Researcher: How does a binder cover a patch where leucines and alanines sit among aspartates and an arginine? That is the problem posed by this mostly helical site on a Mycobacterium transcriptional regulator.

The target sequence is: MAHRFAIRRLGALPWPHGLGKNAGDTHPYKKLDTQLGSYLGDGRYDPAVHRRAYQSADPEYRRIVLDALNQMPWSIDLLDDVDAATTLARSSSLFDQPLPDDQSQWSDWARPYCTAKGLSRSWLGCPADIGPSRIADGRHRITYLRFHRPPEHEILVRVCGLPDNDNPGSPGIGKERSKPSAIRGH

The starting design, a 70-residue minibinder, is: MSSRSGRPMTTREFEAAARVIARQMEEVLSRGDGSAESLAELAALARLFIPLFRAYKRSQRELARRRRRR

Computed backbone of the complex, before any changes:
Amino acid sequence: MAHRFAIRRLGALPWPHGLGKNAGDTHPYKKLDTQLGSYLGDGRYDPAVHRRAYQSADPEYRRIVLDALNQMPWSIDLLDDVDAATTLARSSSLFDQPLPDDQSQWSDWARPYCTAKGLSRSWLGCPADIGPSRIADGRHRITYLRFHRPPEHEILVRVCGLPDNDNPGSPGIGKERSKPSAIRGH
Amino acid sequence: MSSRSGRPMTTREFEAAARVIARQMEEVLSRGDGSAESLAELAALARLFIPLFRAYKRSQRELARRRRRR
């Protein structure tokens, strides 16, 4: 029941449990959390609230979110990078294999196809991770894609083949925050 | 192959993906070192390109077939 690659429609992916992140006071994700708190209150932690704000084309929600996401370095090339990676994945049997159980190896396969600088910044090396009920990694990049592509648009992702169950003794916070970064995908 | 979409690849999609491969090849070549690692990187990029091109050719034949069935 290992993780695997998949092609998924943006409209079929889970909704974020939040877009804020505990980061430095000047970080765009910190400002995003503050602004969403002012606009949505506790609704900023509810995936259904994010879905409704997106689907109703709420212009204030779009402005708050994109003002933050447009400041991220990855936003410059994300759309083209995702589309190219997705096209490559459709054409290659390399993406038919299950991913190793050891998550530290998940980007190693991409090393020959990316420069060292490109591996952790490239969609091919670090696509979003989709769990059964949530976006495990990449919720900001997925949200950016949603604002720029229709819900039918297909993208390369990693998916977990296992149920999204916590261990019985693990406290659930109910929110998972993540960001793309150069140091995370190794 | 259950992870892949069946939609034909457009010329725009092919060109965008091919440009990514070409840019990576240029970056490897710009190091100018001729090392075994650089050659392996170029070989890996070629192995990614070949199935991309084959899929593009299949897609163009399918699209031509659809135009003839009008």

Modeller: Every structure and outcome here comes from computation, not from measurement. At the start, the binder's first helix lays Ala17, Val20 and Ile21 against the target's Ala84, Thr87 and Leu88. Its second helix sets Ala44, Leu45 and Leu48 against target Tyr113, and Leu52 against target Leu88 and Ser91. From the binder's opening loop, Arg4 forms a salt bridge with target Asp96.

Researcher: Tell me whether S3H with E13K affects binding.

Modeller: It seems to: predicted binding weakens greatly. The binder's Ser3, in the loop, only grazes target Ile7, as Glu13 in the first helix does target Thr87. With histidine and lysine there, the binder has no reliable placement. Either the added ring or the reversed charge could be responsible.

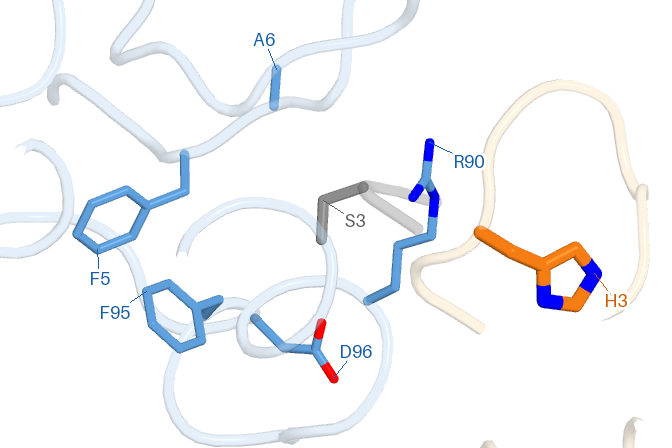
S3H overlaid on the earlier pose, with the old side chain gray, the new one orange, and target residues including Phe5, Arg90 and Asp96 blue. Each close-up shows one of several predicted models, with close polar atoms joined by dashes; only those that persist from model to model count as bonds in the text.

Researcher: Will the target be bound less tightly after S5N?

Modeller: No, about equally tightly in the prediction. Serine and asparagine at this loop position both just brush target Arg90, so exchanging these small polar groups seems to matter little. The starting design stays.

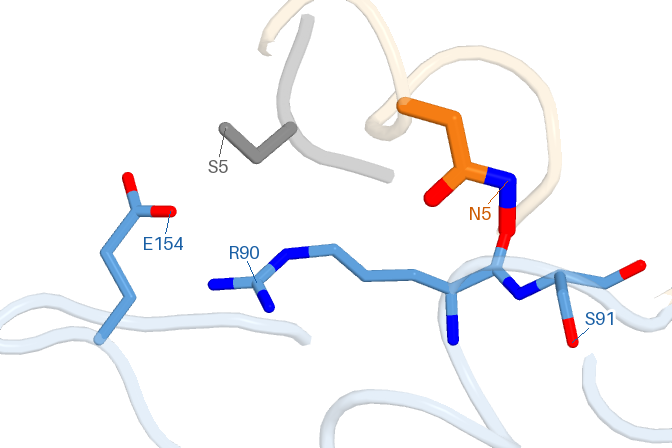
S5N with target Arg90, Ser91 and Glu154.

Researcher: Is A17L with E27K a gain or a loss for binding?

Modeller: A large predicted loss. In the first helix, Ala17 sits against target Thr87 and Leu88, and Glu27 hydrogen-bonds to target Thr115. The variant finds no convincing pose. Leucine may crowd a close fit, or lysine may break the hydrogen bond, but their effects can't be separated.

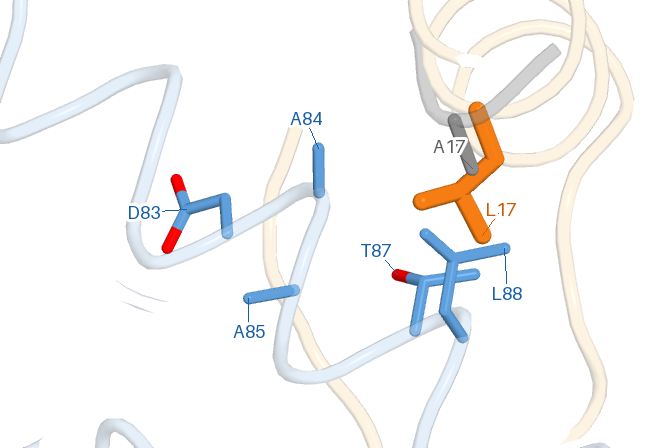
A17L overlaid on the earlier pose, with target Ala84, Thr87 and Leu88.

Researcher: Does L48Y reduce the binder's hold on the target?

Modeller: Yes, the modelled hold is much reduced. Leu48 in the second helix rests on target Tyr113, whereas the tyrosine variant can't be placed with confidence. A rigid ring tipped with a hydroxyl probably fits this space less well than leucine.

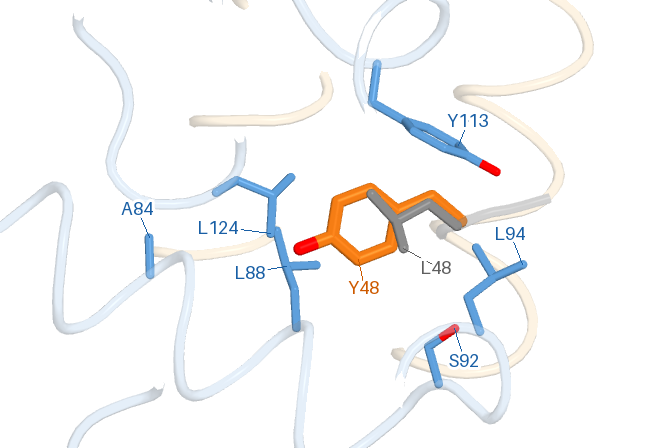
L48Y overlaid on the earlier pose, with target Leu88, Tyr113 and Leu124.

Researcher: How does A44Y alter recognition of the target?

Modeller: Predicted recognition worsens sharply. Ala44, one helical turn before Leu48, lies against target Pro112 and Tyr113. With tyrosine no dependable arrangement emerges, perhaps because a broad aromatic ring can't be accommodated where the methyl sits.

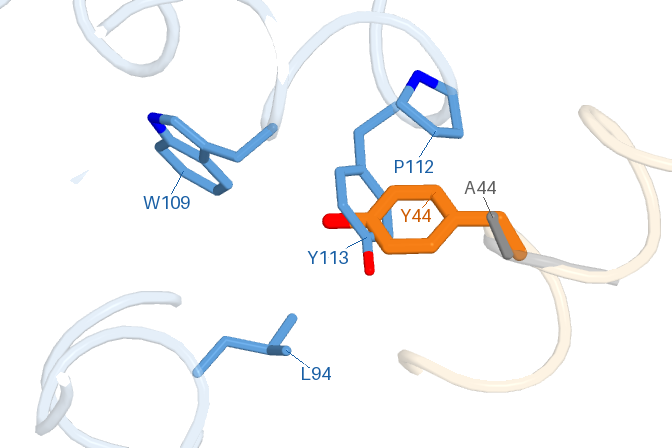
A44Y overlaid on the earlier pose, with target Trp109, Pro112 and Tyr113.

Researcher: Is binding preserved in the E13F variant?

Modeller: No, it's predicted to fall steeply. Glu13 makes only glancing contact with target Thr87, yet phenylalanine leaves the whole pose uncertain. The change trades a charged group for a hydrophobic ring, but the contacts don't explain so large an effect.

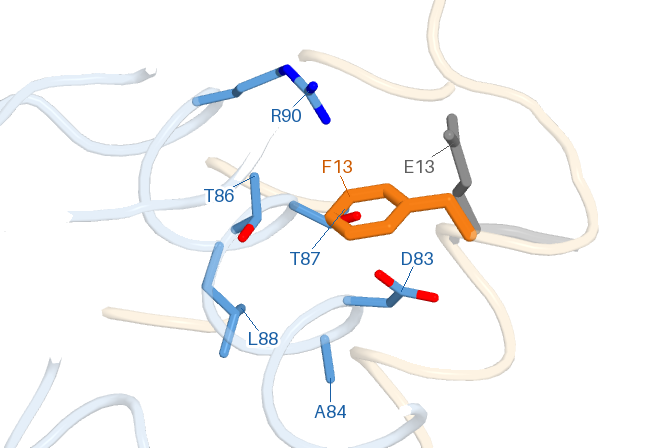
E13F overlaid on the earlier pose, with target Asp83, Thr87 and Arg90.

Researcher: Tell me whether E41F with P51R affects binding.

Modeller: It seems to: computed binding is far weaker. In the second helix, Glu41 skims target Pro112, and Pro51 skims target Ser91 and Ser92. Both replacements add bulk and make the binder more positive, but with no trustworthy pose for the pair, the cause stays open.

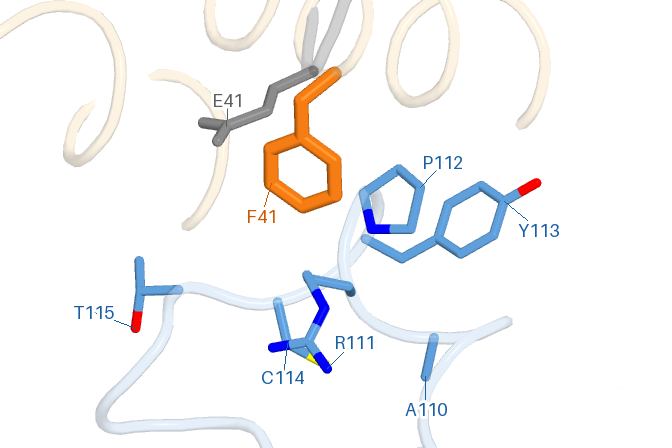
E41F overlaid on the earlier pose, with target Arg111, Pro112 and Tyr113.

Researcher: Will the target be bound less tightly after S3G?

Modeller: No, more tightly, as modelled. Glycine hardly meets target Ile7, just like serine, but further along the binder Leu45 gains contact with target Thr115. Glycine's backbone freedom may let the loop settle differently, though its own contacts offer no explanation. This becomes the best design so far.

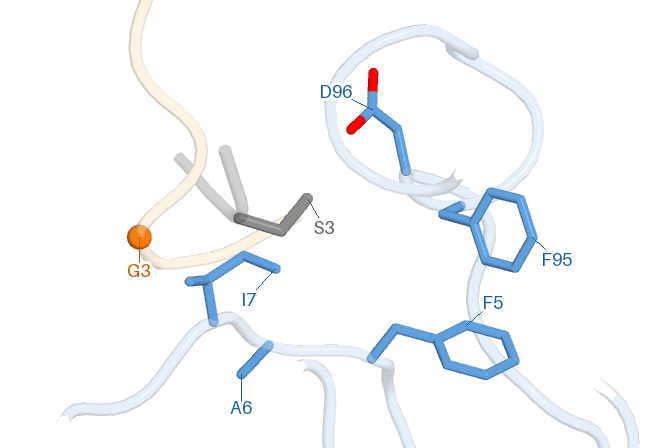
S3G with target Phe5, Ile7 and Asp96.

Researcher: With Gly3 kept, is L48R a gain or a loss?

Modeller: A heavy predicted loss. Leu48 now nestles among target Leu88, Tyr113 and Leu124, while the arginine variant has no clear binding position. Burying a charge among those largely nonpolar side chains would probably cost more than it returns.

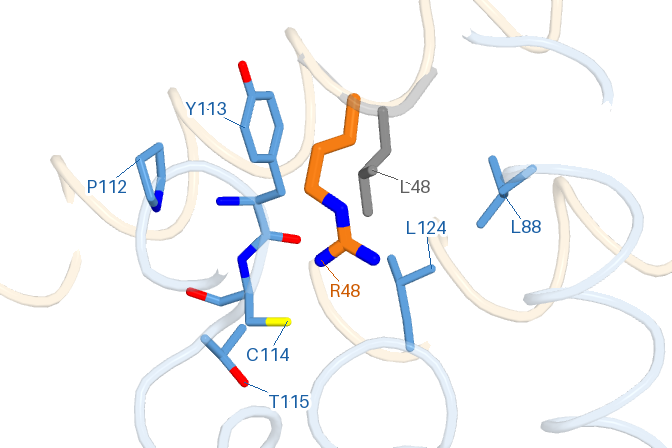
L48R overlaid on the earlier pose, with target Leu88, Tyr113 and Leu124.

Researcher: Does V20M reduce the binder's hold?

Modeller: Yes, the predicted hold drops greatly. Val20 in the first helix sits on target Ala84. Methionine keeps that contact and reaches target Ala85, Leu88 and Leu124, but binder Leu45 loses target Thr115. The longer side chain may disturb how the helices sit, so touching more residues need not mean fitting better.

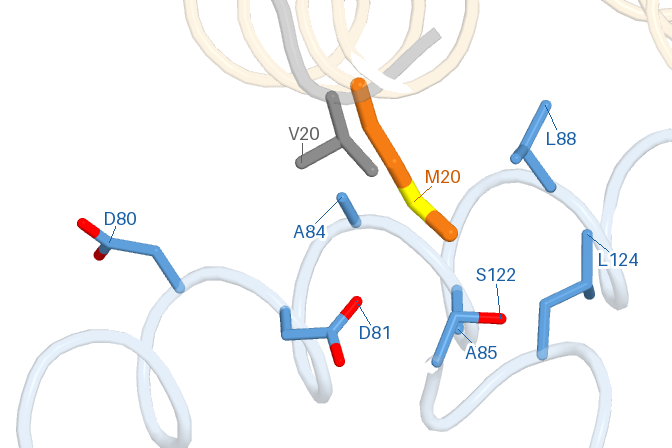
V20M with target Ala84, Ala85, Leu88 and Leu124.

Researcher: How do A16T and A44L together alter recognition?

Modeller: Predicted recognition improves. In the first helix, Ala16 only grazes target Ala84, whereas Thr16 lies against target Asp80. Position 44 gives up target Tyr113, and its leucine lightly touches target Leu94 and Leu119.

Elsewhere, binder Arg19 and Arg23 gain salt bridges to target Asp80 and Asp77 respectively, while binder Leu45, Leu48 and Ala55 part from target Thr115, Tyr113 and Ser91. This suggests that the binder shifts to pair its arginines with the acidic stretch. Neither change can be credited alone, and both enter the best design so far.

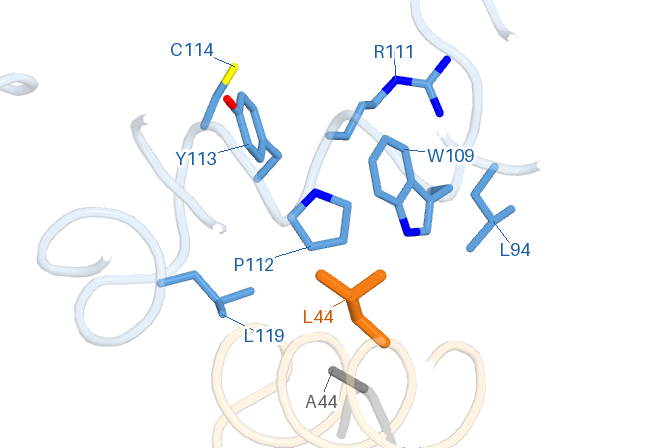
A44L with target Leu94, Trp109, Tyr113 and Leu119.

Researcher: Is binding preserved when E13K alone is added to that design?

Modeller: No, it's greatly reduced in the prediction. Glu13 lies at the fringe of target Thr87 and Arg90, and with lysine the binder's position becomes uncertain. Repulsion from Arg90 is plausible, but can't account for the earlier result with uncharged phenylalanine.

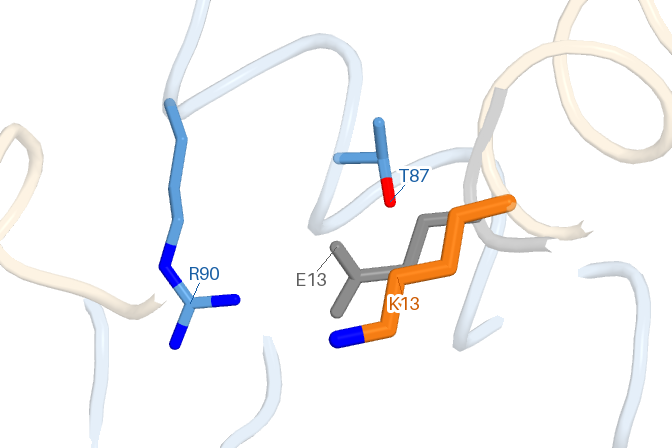
E13K with target Thr87 and Arg90.

Researcher: Tell me whether L48Y affects binding now that its surroundings differ.

Modeller: It seems to: modelled binding again weakens greatly. Here Leu48 contacts target Leu88, Leu94, Phe95 and Leu124. Tyrosine keeps Leu124 but trades the rest for target Pro112 and Tyr113. Binder Arg23 also loses a salt bridge to target Asp81, and binder Glu41 its packing against target Leu119. The ring apparently suits this hydrophobic cluster poorly and unsettles contacts beyond it.

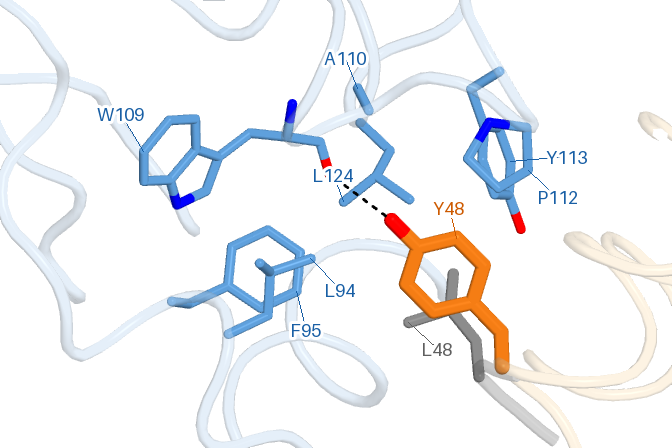
L48Y with target Leu94, Phe95, Pro112, Tyr113 and Leu124.

Researcher: Will the target be bound less tightly after E13Q with E41L?

Modeller: No, it's expected to be bound about as tightly. Gln13 still brushes target Thr87, though no longer Arg90. Leu41 keeps the glutamate's contacts with target Ala116 and Leu119, but loses Gly118 and the hydrogen bond to Leu119's backbone. Binder Leu48 also leaves target Phe95. Neither negative charge looks essential in this pairing, but neither change is carried forward.

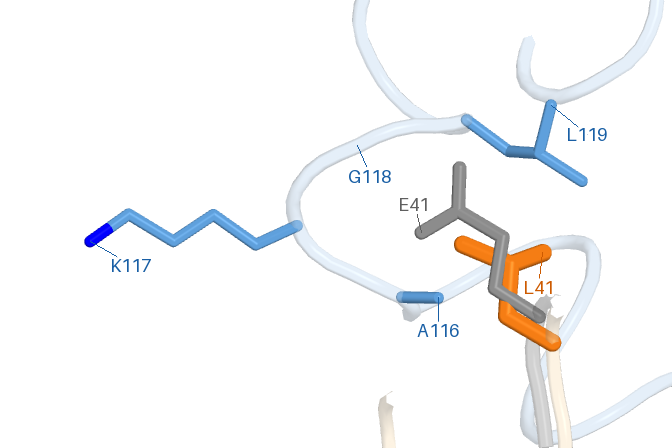
E41L with target Ala116, Gly118 and Leu119.

Researcher: Is E13D with L52K a gain or a loss?

Modeller: A large loss, as computed. Glu13 only skirts target Thr87 and Arg90, while Leu52 in the second helix presses on target Leu88. The variant yields no reliable complex. Aspartate shortens the side chain but keeps its charge, so lysine at a hydrophobic contact is the likelier cause, although it isn't isolated.

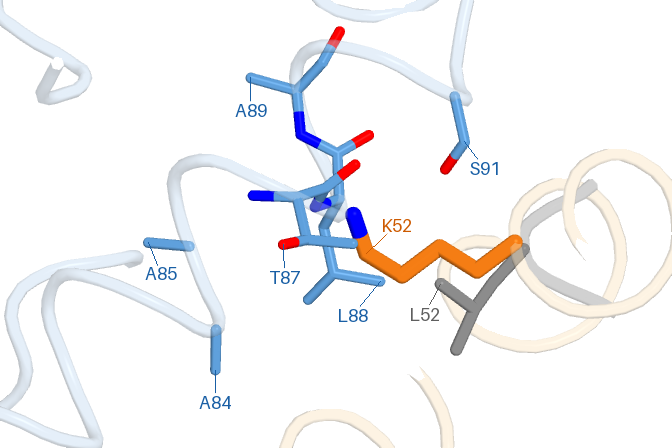
L52K overlaid on the earlier pose, with target Thr87, Leu88 and Ser91.

Researcher: Does S2T with Q24H reduce the binder's hold?

Modeller: No, the predicted hold becomes firmer. In the loop, Ser2 has no consistent partner, while Thr2 just reaches target Ile7. In the first helix, Gln24 rests on target Leu119, whereas His24 only grazes target Ser122. Such light contacts don't explain the gain or show which change supplies it. Both are kept.

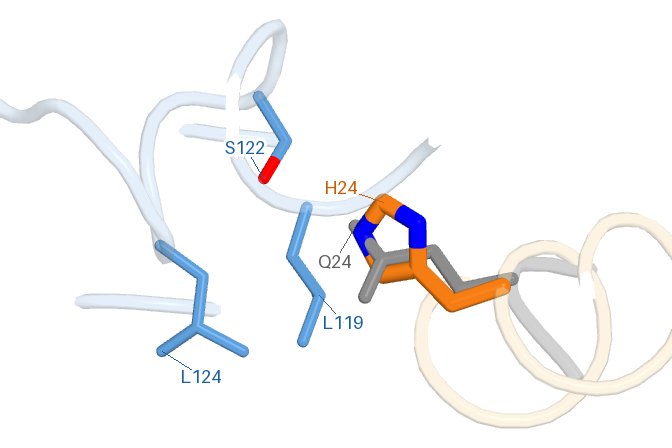
Q24H with target Leu119, Ser122 and Leu124.

Researcher: Which design is best overall?

Modeller: The one carrying S2T, S3G, A16T, Q24H and A44L. Its predicted binding is far better than the starting design's, and its interface is modelled with confidence.

Its sequence is: MTGRSGRPMTTREFETAARVIARHMEEVLSRGDGSAESLAELALLARLFIPLFRAYKRSQRELARRRRRR

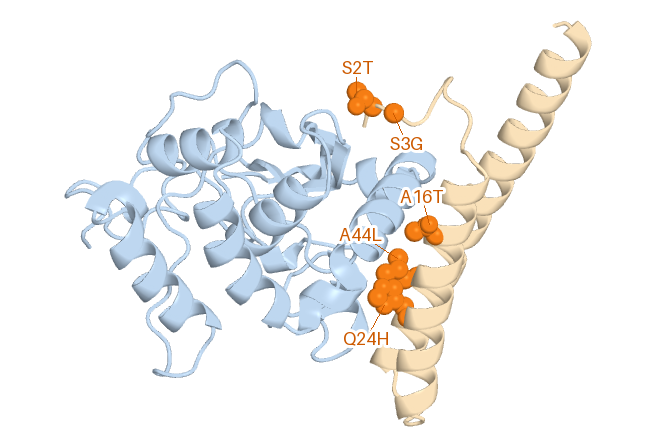
The whole final complex, with the target pale blue, the binder pale orange, and side chains that differ from the start as orange spheres.

Researcher: What does this target want from a binder?

Modeller: The predictions favor a closely fitted nonpolar core. The binder's Ala17, Val20, Ile21 and Leu52 cover the target helix around Ala84 and Leu88. In the final complex, binder Leu48 meets target Phe95 and Leu124, and binder Leu44 meets target Trp109. That argues for compact side chains at 20 and probably 17, and leucine at 48 and probably 44 and 52.

Around the core, they favor arginines facing the target's acids: binder Arg19 to Asp80, Arg23 to Asp77 and Asp81, and Arg4 to Asp96. Binder Thr16 also lies against Asp80. The opening loop does better with glycine at 3, and its Met1 sits among target residues including Phe5, Ile7 and Phe95.

They disfavor tyrosine at binder positions 44 and 48, arginine at 48, methionine at 20 and, less certainly, lysine at 52. Position 13 accepts glutamate, or glutamine alongside E41L, but fares poorly with lysine or phenylalanine, so even a residue with little contact isn't necessarily free to change.